Q: The target is a Cip1-like core domain-containing protein from leotiomyceta, possibly a single domain of it.

Target sequence: MIAHTALALAALPLALGQVSEGFESGWDKTAWPTYAPDCSQGGSVSLDSTTAHSGKNSIRVNGAGGYCGHIFVGTTKVPSGDVYVRTWLKTSKAFTDSHVTFITMPDAAQGAKKHLRMGGQSRILMFNRESDDATLPDLSPQGIATSAPLPANSWQCVEYHLGPDGTLETWLNGKAVAGLTSKAGVANPNAAQWQRSSIKPKVSAIYFGWESYGGDTNTFWYDDIVVSSTRVGCT

Starting minibinder: MTPAEQLIKLLREMFAAAKEASDETLELMQEFLETILAEIDAGGGPFLGVTEDSPEYKAILRLSRDTLRQVKRIRRRRA

Predicted structure:
């Protein structure tokens, strides 16, 4: 695995275009700071030794309800070209009909203080572009059917790719999710909202956590996080 | 509570109530939400005393859009 090779080399930051974190040496808060934009009320992040995908530890995020109940943990070490984000994650609750976010990314292409959001709505995985509120997939019955729920109380592997040409593609447990795909040469008839704009994401950070606007609360555990310039996979 | 906080509370209540609402109530909800969103889109300044960078404004915008989508989905399914 490319990630394991990088860990053998002392102090070659960004040379491999990859950041990897499994929390086995604890939680380095300098490398993985918390993030709660605009306000913070009731959210928390802690190292958790009671559940993990691999090893002993994962990072636990307790999100409170409402916008200010959000909290994230993440990294600013993002490759400049292709970005692949892979995390193992577990939730305590399934998604509801409400819009929630579990990965938020400041995105300069959308303007100041705007984010690309990976989350849930209509009980399925969904991307949201803050600047124009576009979703991927479209949240019609047809579009919803092309995504997938995120099973609760079990470790899941989520990976997505942000290409410099505006490509977005997603895998759940190693299987491509057609509704979460916007890529040249690949048809997605349920991407009308997403294709309203030619915005090509330029994310400066990947933050893992929880955000809702309604009353939804949740606990997320993240483990074996990789941010890379190449596909990682669910191994 | 401020007027913005009152609206946030109402929007959360509308979202939660939409699944059980009558067709008449859903129509009224939709008209209300479309009015809110039109006023937000038409204004270039504060809404209910809060600016576009505030947490309250962001919550109102998101909750209004989400609730409208939910109401429209329910109405379409019942039609």
């Amino acid at each position: 695995m490319i990630a394991h090779t990088a860990l053998a080399l002392a102090a070659l930051p960004l040379a491999l275009g990859q950041v990897s974190e499994g929390f086995e040496s604890g939680w380095d808060k300098t490398a993985w700071p918390t993030y709660a934009p605009d306000c913070s009320q009731g959210g928390s992040v802690s190292l958790d030794s009671t559940t993990a995908h691999s090893g002993k530890n994962s990072i636990r995020v307790n999100g409170a309800g409402g916008y200010c109940g959000h909290i994230f943990v993440g990294t600013t070490k993002v490759p400049s070209g292709d970005v692949y984000v892979r995390t193992w994650l577990k939730t305590s609750k399934a998604f509801t009909d409400s819009h929630v976010t579990f990965i938020t990314m400041p995105d300069a292409a959308q303007g100041a203080k705007k984010h690309l959001r990976m989350g849930g709505q209509s009980r399925i995985l969904m991307f949201n572009r803050e600047s124009d509120d576009a979703t991927l997939p479209d949240l019609s019955p047809q579009g919803i059917a092309t995504s997938a729920p995120l099973p609760a109380n079990s470790w899941q592997c989520v990976e997505y790719h942000l290409g410099p040409d505006g490509t977005l593609e997603t895998w759940l447990n190693g299987k491509a999710v057609a509704g979460l795909t916007s890529k040249a040469g690949v048809a997605n008839p349920n991407a009308a909202q997403w294709q309203r704009s030619s915005i090509k994401p330029k994310v400066s950070a990947i933050y893992f956590g929880w955000e809702s606007y309604g009353g939804d609360t949740n606990t997320f555990w993240y483990d074996d996080i990789v941010v890379s310039s190449t596909r990682v996979g669910c191994t | 509570m401020t007027p913005a906080e009152q609206l946030i509370k109402l929007l959360r209540e509308m979202f939660a109530a939409a699944k059980e609402a009558s067709d008449e109530t859903l129509e009224l909800m939709q008209e209300f939400l479309e009015t809110i969103l039109a006023e937000i889109d038409a204004g270039g300044g504060p809404f209910l005393g809060v600016t576009e960078d505030s947490p309250e404004y962001k919550a109102i915008l998101r909750l209004s859009r989400d609730t409208l989508r939910q109401v429209k989905r329910i109405r379409r399914r019942r039609a």

How does the binder sit on the target?

A: Every structure and binding outcome here is computed, and none is measured. The binder uses its first and third helices. On helix 1, Arg12 hydrogen-bonds to the backbone of target Tyr213, Phe15 rests against target Asp97 and Ser98, and Lys19 forms a salt bridge with that aspartate. On helix 3, Pro55 and Lys58 lie against target Tyr67, Leu63 meets target Tyr213, and Asp66 hydrogen-bonds to target Gln121. The binder's Arg62, Arg65 and Arg69 all pair with target Asp133.

Q: How does the Q70H+R77A design bind compared with the start?

A: It is predicted to bind more tightly, and becomes the parent sequence, the one that further swaps build on. On helix 3, Gln70 only grazes target Asp97, whereas the His70 ring packs against it. Position 77 has no lasting contact either way. Binder Arg65 and Arg69 also gain hydrogen bonds, to the target's Glu130 backbone and His99 respectively. The new packing may help, but the paired swaps share the credit.

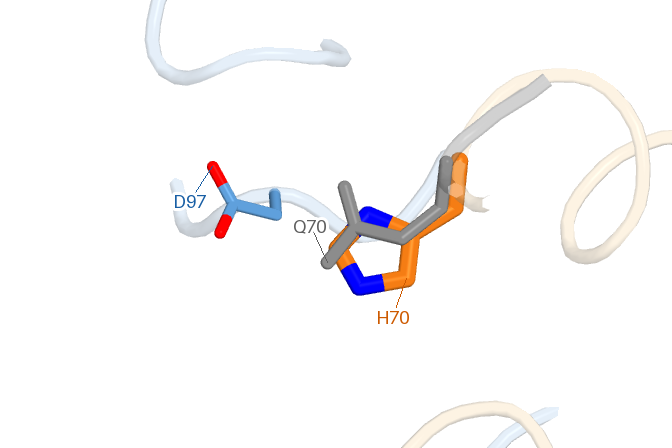
Q70H beside target Asp97, with the old side chain gray, the new one orange and target residues blue. Dashes in these pictures mark polar contacts in a single prediction; the text follows the consensus of the predictions, so the two can differ.

Q: What happens to affinity with F15V?

A: Predicted affinity falls sharply, so the parent sequence stays. Binder Phe15 lies against the target loop carrying Asp97 and Ser98, and with valine no reliable binding arrangement emerges. A short, branched side chain probably cannot cover the same surface.

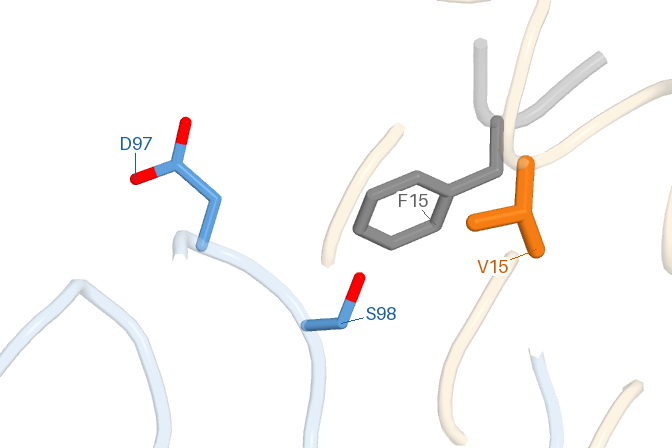
F15V beside target Asp97 and Ser98.

Q: Is F15S good or bad news for binding?

A: Very bad news in the predictions, which cannot place the binder with confidence. Serine could in principle hydrogen-bond to that polar target loop, but seems a poor substitute for a broad ring.

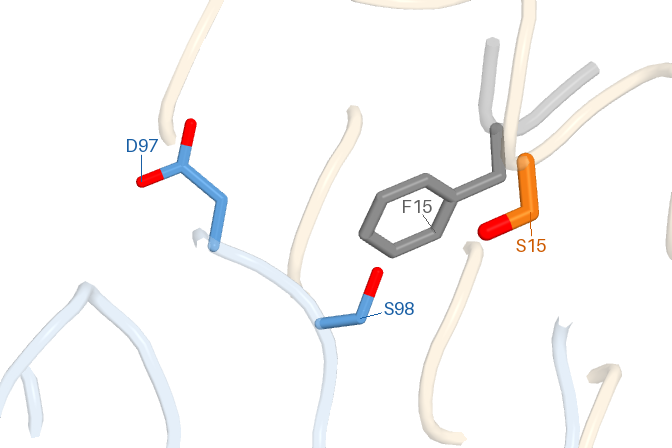
F15S beside target Asp97 and Ser98.

Q: Is D53W+D66L an upgrade or a downgrade?

A: A large predicted downgrade, with no dependable docking. In the parent sequence, loop residue Asp53 forms a salt bridge with target Lys113, and Asp66 hydrogen-bonds to target His99. Hydrophobic replacements give up both carboxylates, a plausible cause, though their separate costs are unknown.

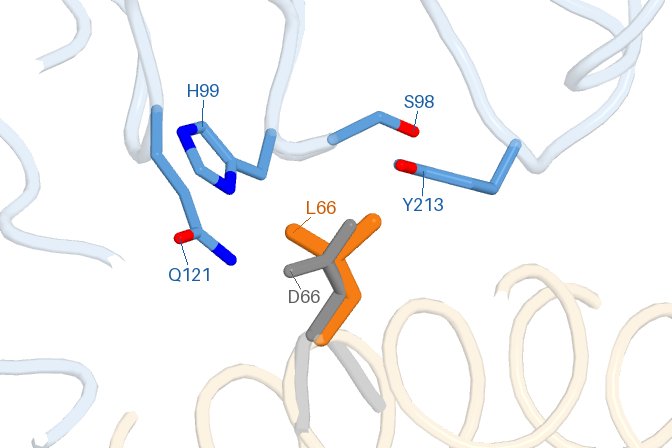
D66L, laid onto the earlier design's pose, with target Ser98, His99, Gln121 and Tyr213.

Q: How does F15N compare with the parent sequence?

A: It is expected to bind far more weakly, and its placement is uncertain. Asparagine offers hydrogen bonds, but apparently cannot replace the ring's packing on target Asp97 and Ser98.

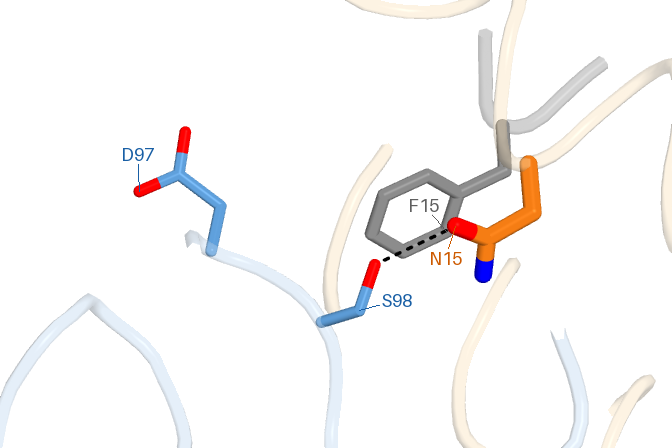
F15N beside target Asp97 and Ser98.

Q: What does R76A do to affinity?

A: Computed affinity rises greatly, and this design becomes the parent sequence. Arg76, late in helix 3, only brushes target Leu139 and Ser140, and alanine makes no persistent contact. Meanwhile, binder Arg73 trades its salt bridge with target Asp97 for packing on target Ile144. Trimming a long, charged neighbour may let Arg73 settle there, and alanine suits a helix, but the contacts hardly explain the size of the gain.

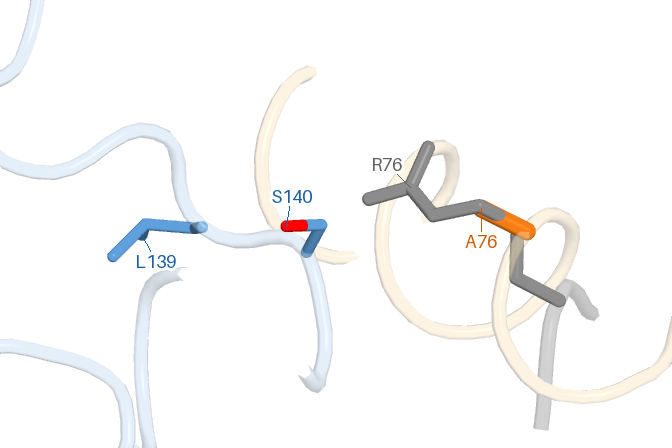
R76A beside target Leu139 and Ser140.

Q: What is the news for binding with L63Y+R65E?

A: Very bad, as modelled. Binder Leu63 packs against target Tyr213, whereas tyrosine meets target Gly66 and the Tyr67 backbone. Glu65 loses the arginine's hold on target Glu130 and Asp133. The binder shifts, also losing its links to target Asp38 and His99. Extra bulk at 63 or an acid facing acids at 65 could be responsible.

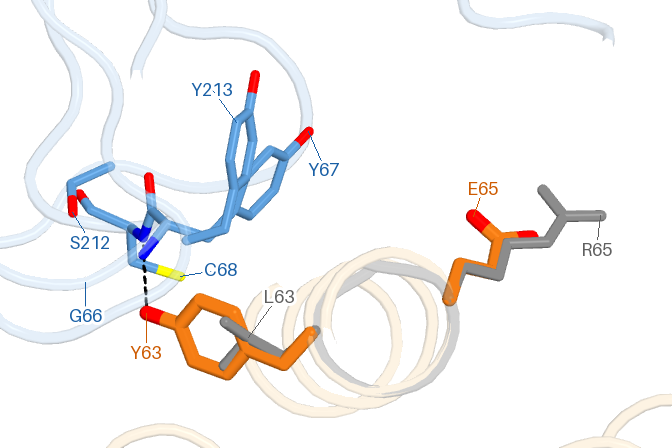
L63Y+R65E, with the old binder laid onto the new pose, near target Gly66, Tyr67 and Tyr213.

Q: Is L63K+H70S a step up or down?

A: A long step down in predicted binding. Lys63 still lies against target Tyr213, but Ser70 loses the histidine's contact with target Asp97, and binder Arg73 leaves target Ile144. Both the added charge at a packing site and the missing ring may be costly.

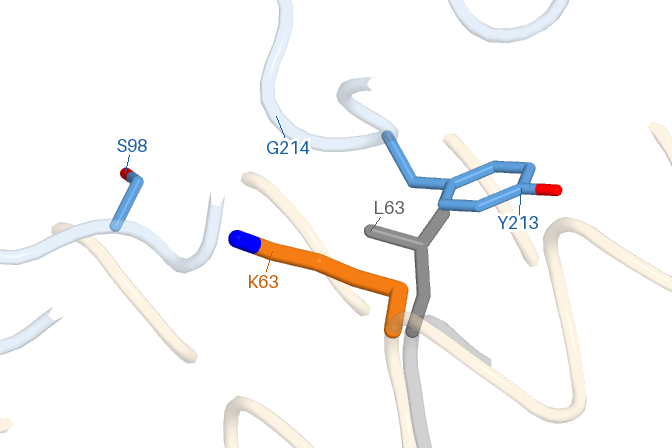
L63K beside target Ser98, Tyr213 and Gly214.

Q: How well does R65M+R69S bind?

A: Far more weakly than the parent sequence, by prediction. Met65 keeps the packing on target Asp133 but loses the hydrogen bond to the target's Glu130 backbone. Ser69 gives up the arginine's hydrogen bonds to target His99 and Gln121, its salt bridge with Asp133 and its packing on Thr135 and Leu139. Dismantling this network is the likely cause, although neither swap is seen alone.

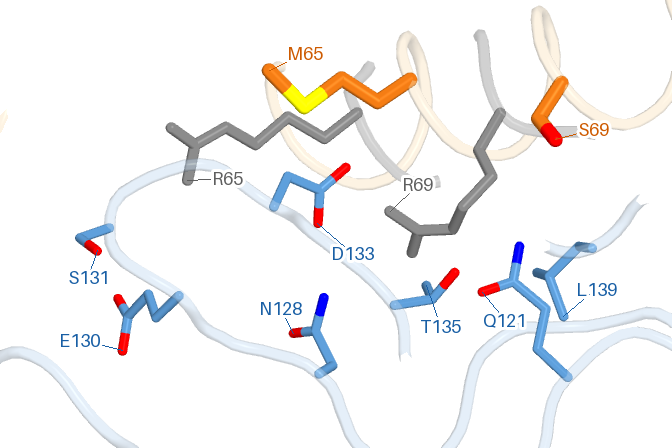
R65M+R69S near target Gln121, Glu130, Asp133, Thr135 and Leu139.

Q: Where does affinity go with R12P+F15W?

A: Modelled affinity drops steeply, and no convincing complex forms. In the parent sequence, Arg12 hydrogen-bonds to the target's Gly65 backbone and leans on its Tyr67, while Phe15 covers target Asp97 and Ser98. Proline may distort helix 1 and tryptophan may be too large, but the effects cannot be separated.

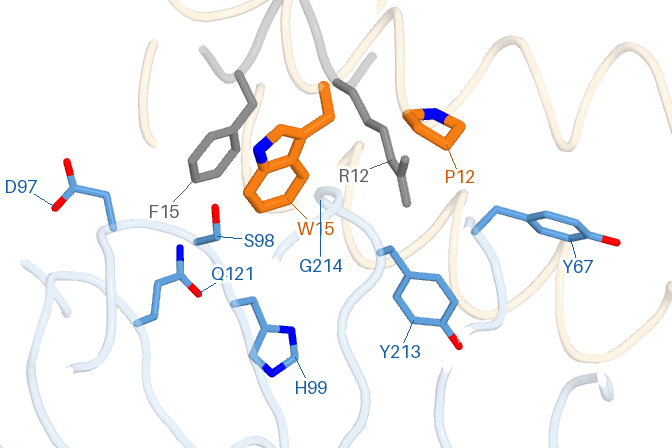
R12P+F15W near target Tyr67, Asp97, Ser98 and Tyr213.

Q: Does F15K bring good or bad news?

A: Very bad news for predicted binding. Lysine touches and hydrogen-bonds to target Ser98, but lacks the ring's packing on target Asp97. Binder Asp66 rearranges its hydrogen bonds, and binder Arg73 regains its salt bridge with Asp97. These polar contacts apparently do not repay the loss of phenylalanine.

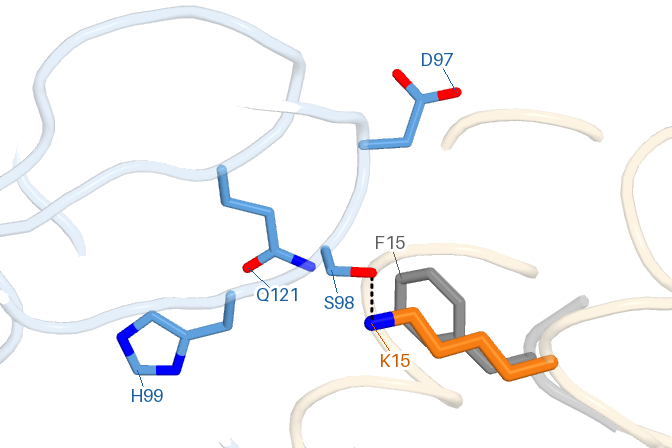
F15K beside target Asp97, Ser98, His99 and Gln121.

Q: Is F15M+L63F an upgrade or a downgrade?

A: A predicted downgrade. Met15 keeps contact with target Ser98 but not Asp97. Phe63 reaches target Gly214 as well as Tyr213, and binder Arg62 gains links to target Tyr67 and Glu130. Reduced packing at 15 may outweigh these additions, though Phe63 could carry its own cost.

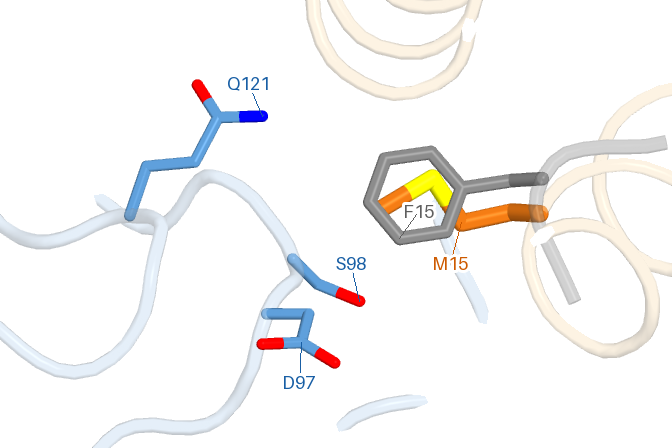
F15M beside target Asp97, Ser98 and Gln121.

Q: How does R12D bind relative to the parent sequence?

A: It is predicted to bind much more weakly. Arginine reaches target Gly65 and Tyr67, while aspartate merely skims target Gly214 and Gly215. Binder Arg69 also loses its bond to target His99, and Arg73 its contact with target Ile144. The site seems to need a long hydrogen-bond donor.

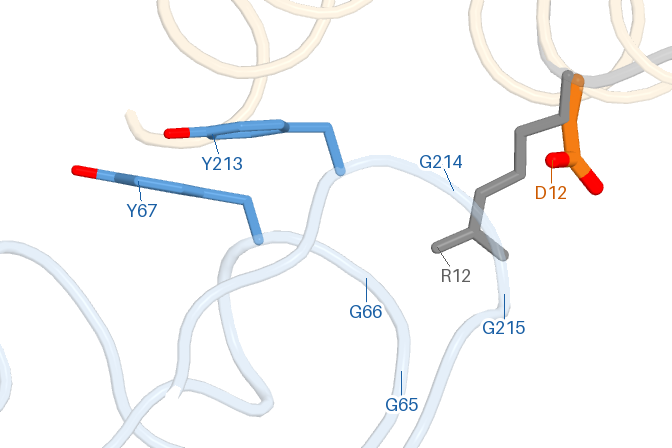
R12D near target Gly65, Tyr67, Gly214 and Gly215.

Q: What happens to affinity with H70S alone?

A: Expected affinity falls a long way. Serine loses the packing on target Asp97, probably because it is too short, and binder Arg69 loses its hydrogen bond to target His99. This swap could therefore account for the L63K+H70S result, leaving the effect of Lys63 unresolved.

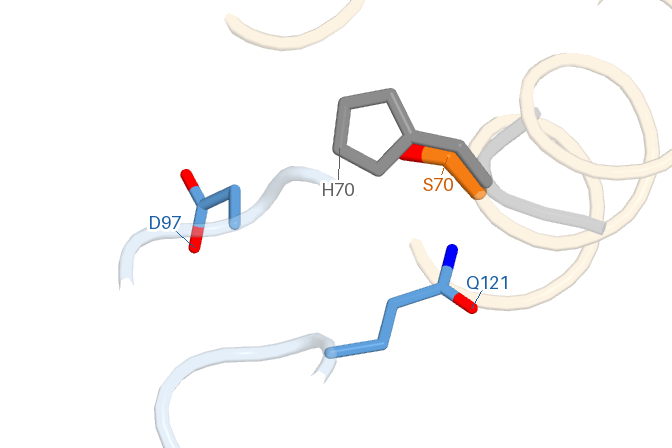
H70S beside target Asp97 and Gln121.

Q: Is E56F+D66W good or bad for binding?

A: Very bad, the predictions say. Early in helix 3, Glu56 hydrogen-bonds to and rests on target Tyr67, while phenylalanine finds no stable partner. Trp66 spreads over target Ser98, His99 and Tyr213 but lacks the aspartate's hydrogen bond to His99. Binder Pro55 also leaves target Cys68. Added bulk seems not to replace these specific polar contacts.

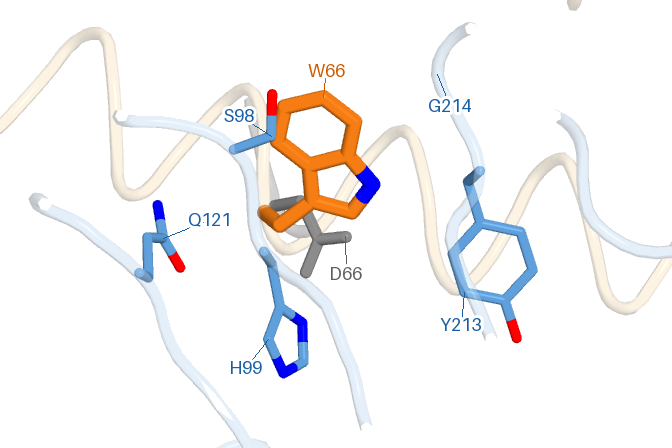
D66W beside target Ser98, His99, Gln121 and Tyr213.

Q: Is R62Q an upgrade or a downgrade?

A: A predicted upgrade, and the new parent sequence. Arg62, on helix 3, forms a salt bridge with target Glu211 but sits near the positive charge of target Arg117. Neutral glutamine hydrogen-bonds to target Arg117 and Asp133 while keeping the packing on Tyr213. Replacing repulsion with hydrogen bonds probably outweighs losing the salt bridge, along with contacts from binder Pro55 to target Cys39 and binder Arg69 to target His99.

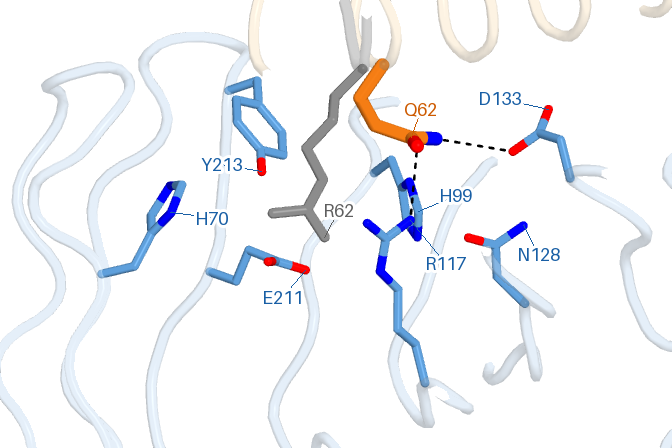
R62Q among target Arg117, Asp133, Glu211 and Tyr213.

Q: How does A77S compare?

A: It is predicted to bind about as well as the parent sequence, which is kept. Near the end of helix 3, alanine and serine both just graze target Pro141, so the hydroxyl seems to add little.

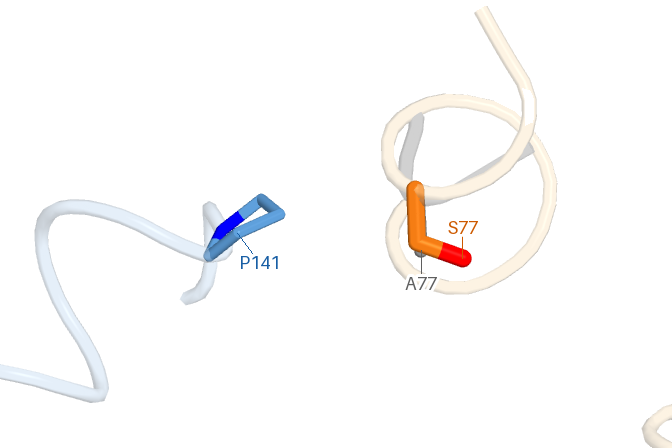
A77S beside target Pro141.

Q: Which design is best overall?

A: R62Q+Q70H+R76A+R77A, which has a confidently modelled interface and is predicted to bind far better than the start.

Its sequence: MTPAEQLIKLLREMFAAAKEASDETLELMQEFLETILAEIDAGGGPFLGVTEDSPEYKAILQLSRDTLRHVKRIRAARA

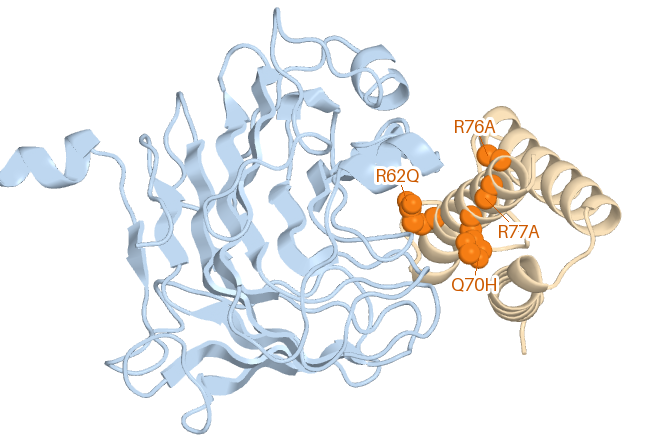
The whole final complex, with the target pale blue, the binder pale orange and side chains that differ from the start as orange spheres.

Q: What does this target want from a binder?

A: On helix 1, the predictions favor Phe15 against target Asp97 and Ser98, and a long donor, Arg12, reaching the target backbone at Gly65 and Tyr213. On helix 3, they favor neutral Gln62 between target Arg117 and Asp133, the His70 ring on target Asp97, and a small Ala76, with Arg73 lying on target Ile144. Position 77 accepts alanine or serine.

Paired swaps give less direct support for keeping Leu63 on target Tyr213, Arg65 and Arg69 around target Asp133, and the acidic Asp53, Glu56 and Asp66 facing target Lys113, Tyr67 and His99 respectively.

The predictions argue against small or polar replacements for binder Phe15, an acid at 12, serine at 70, a positive charge beside target Arg117, and trading matched polar contacts for hydrophobic bulk.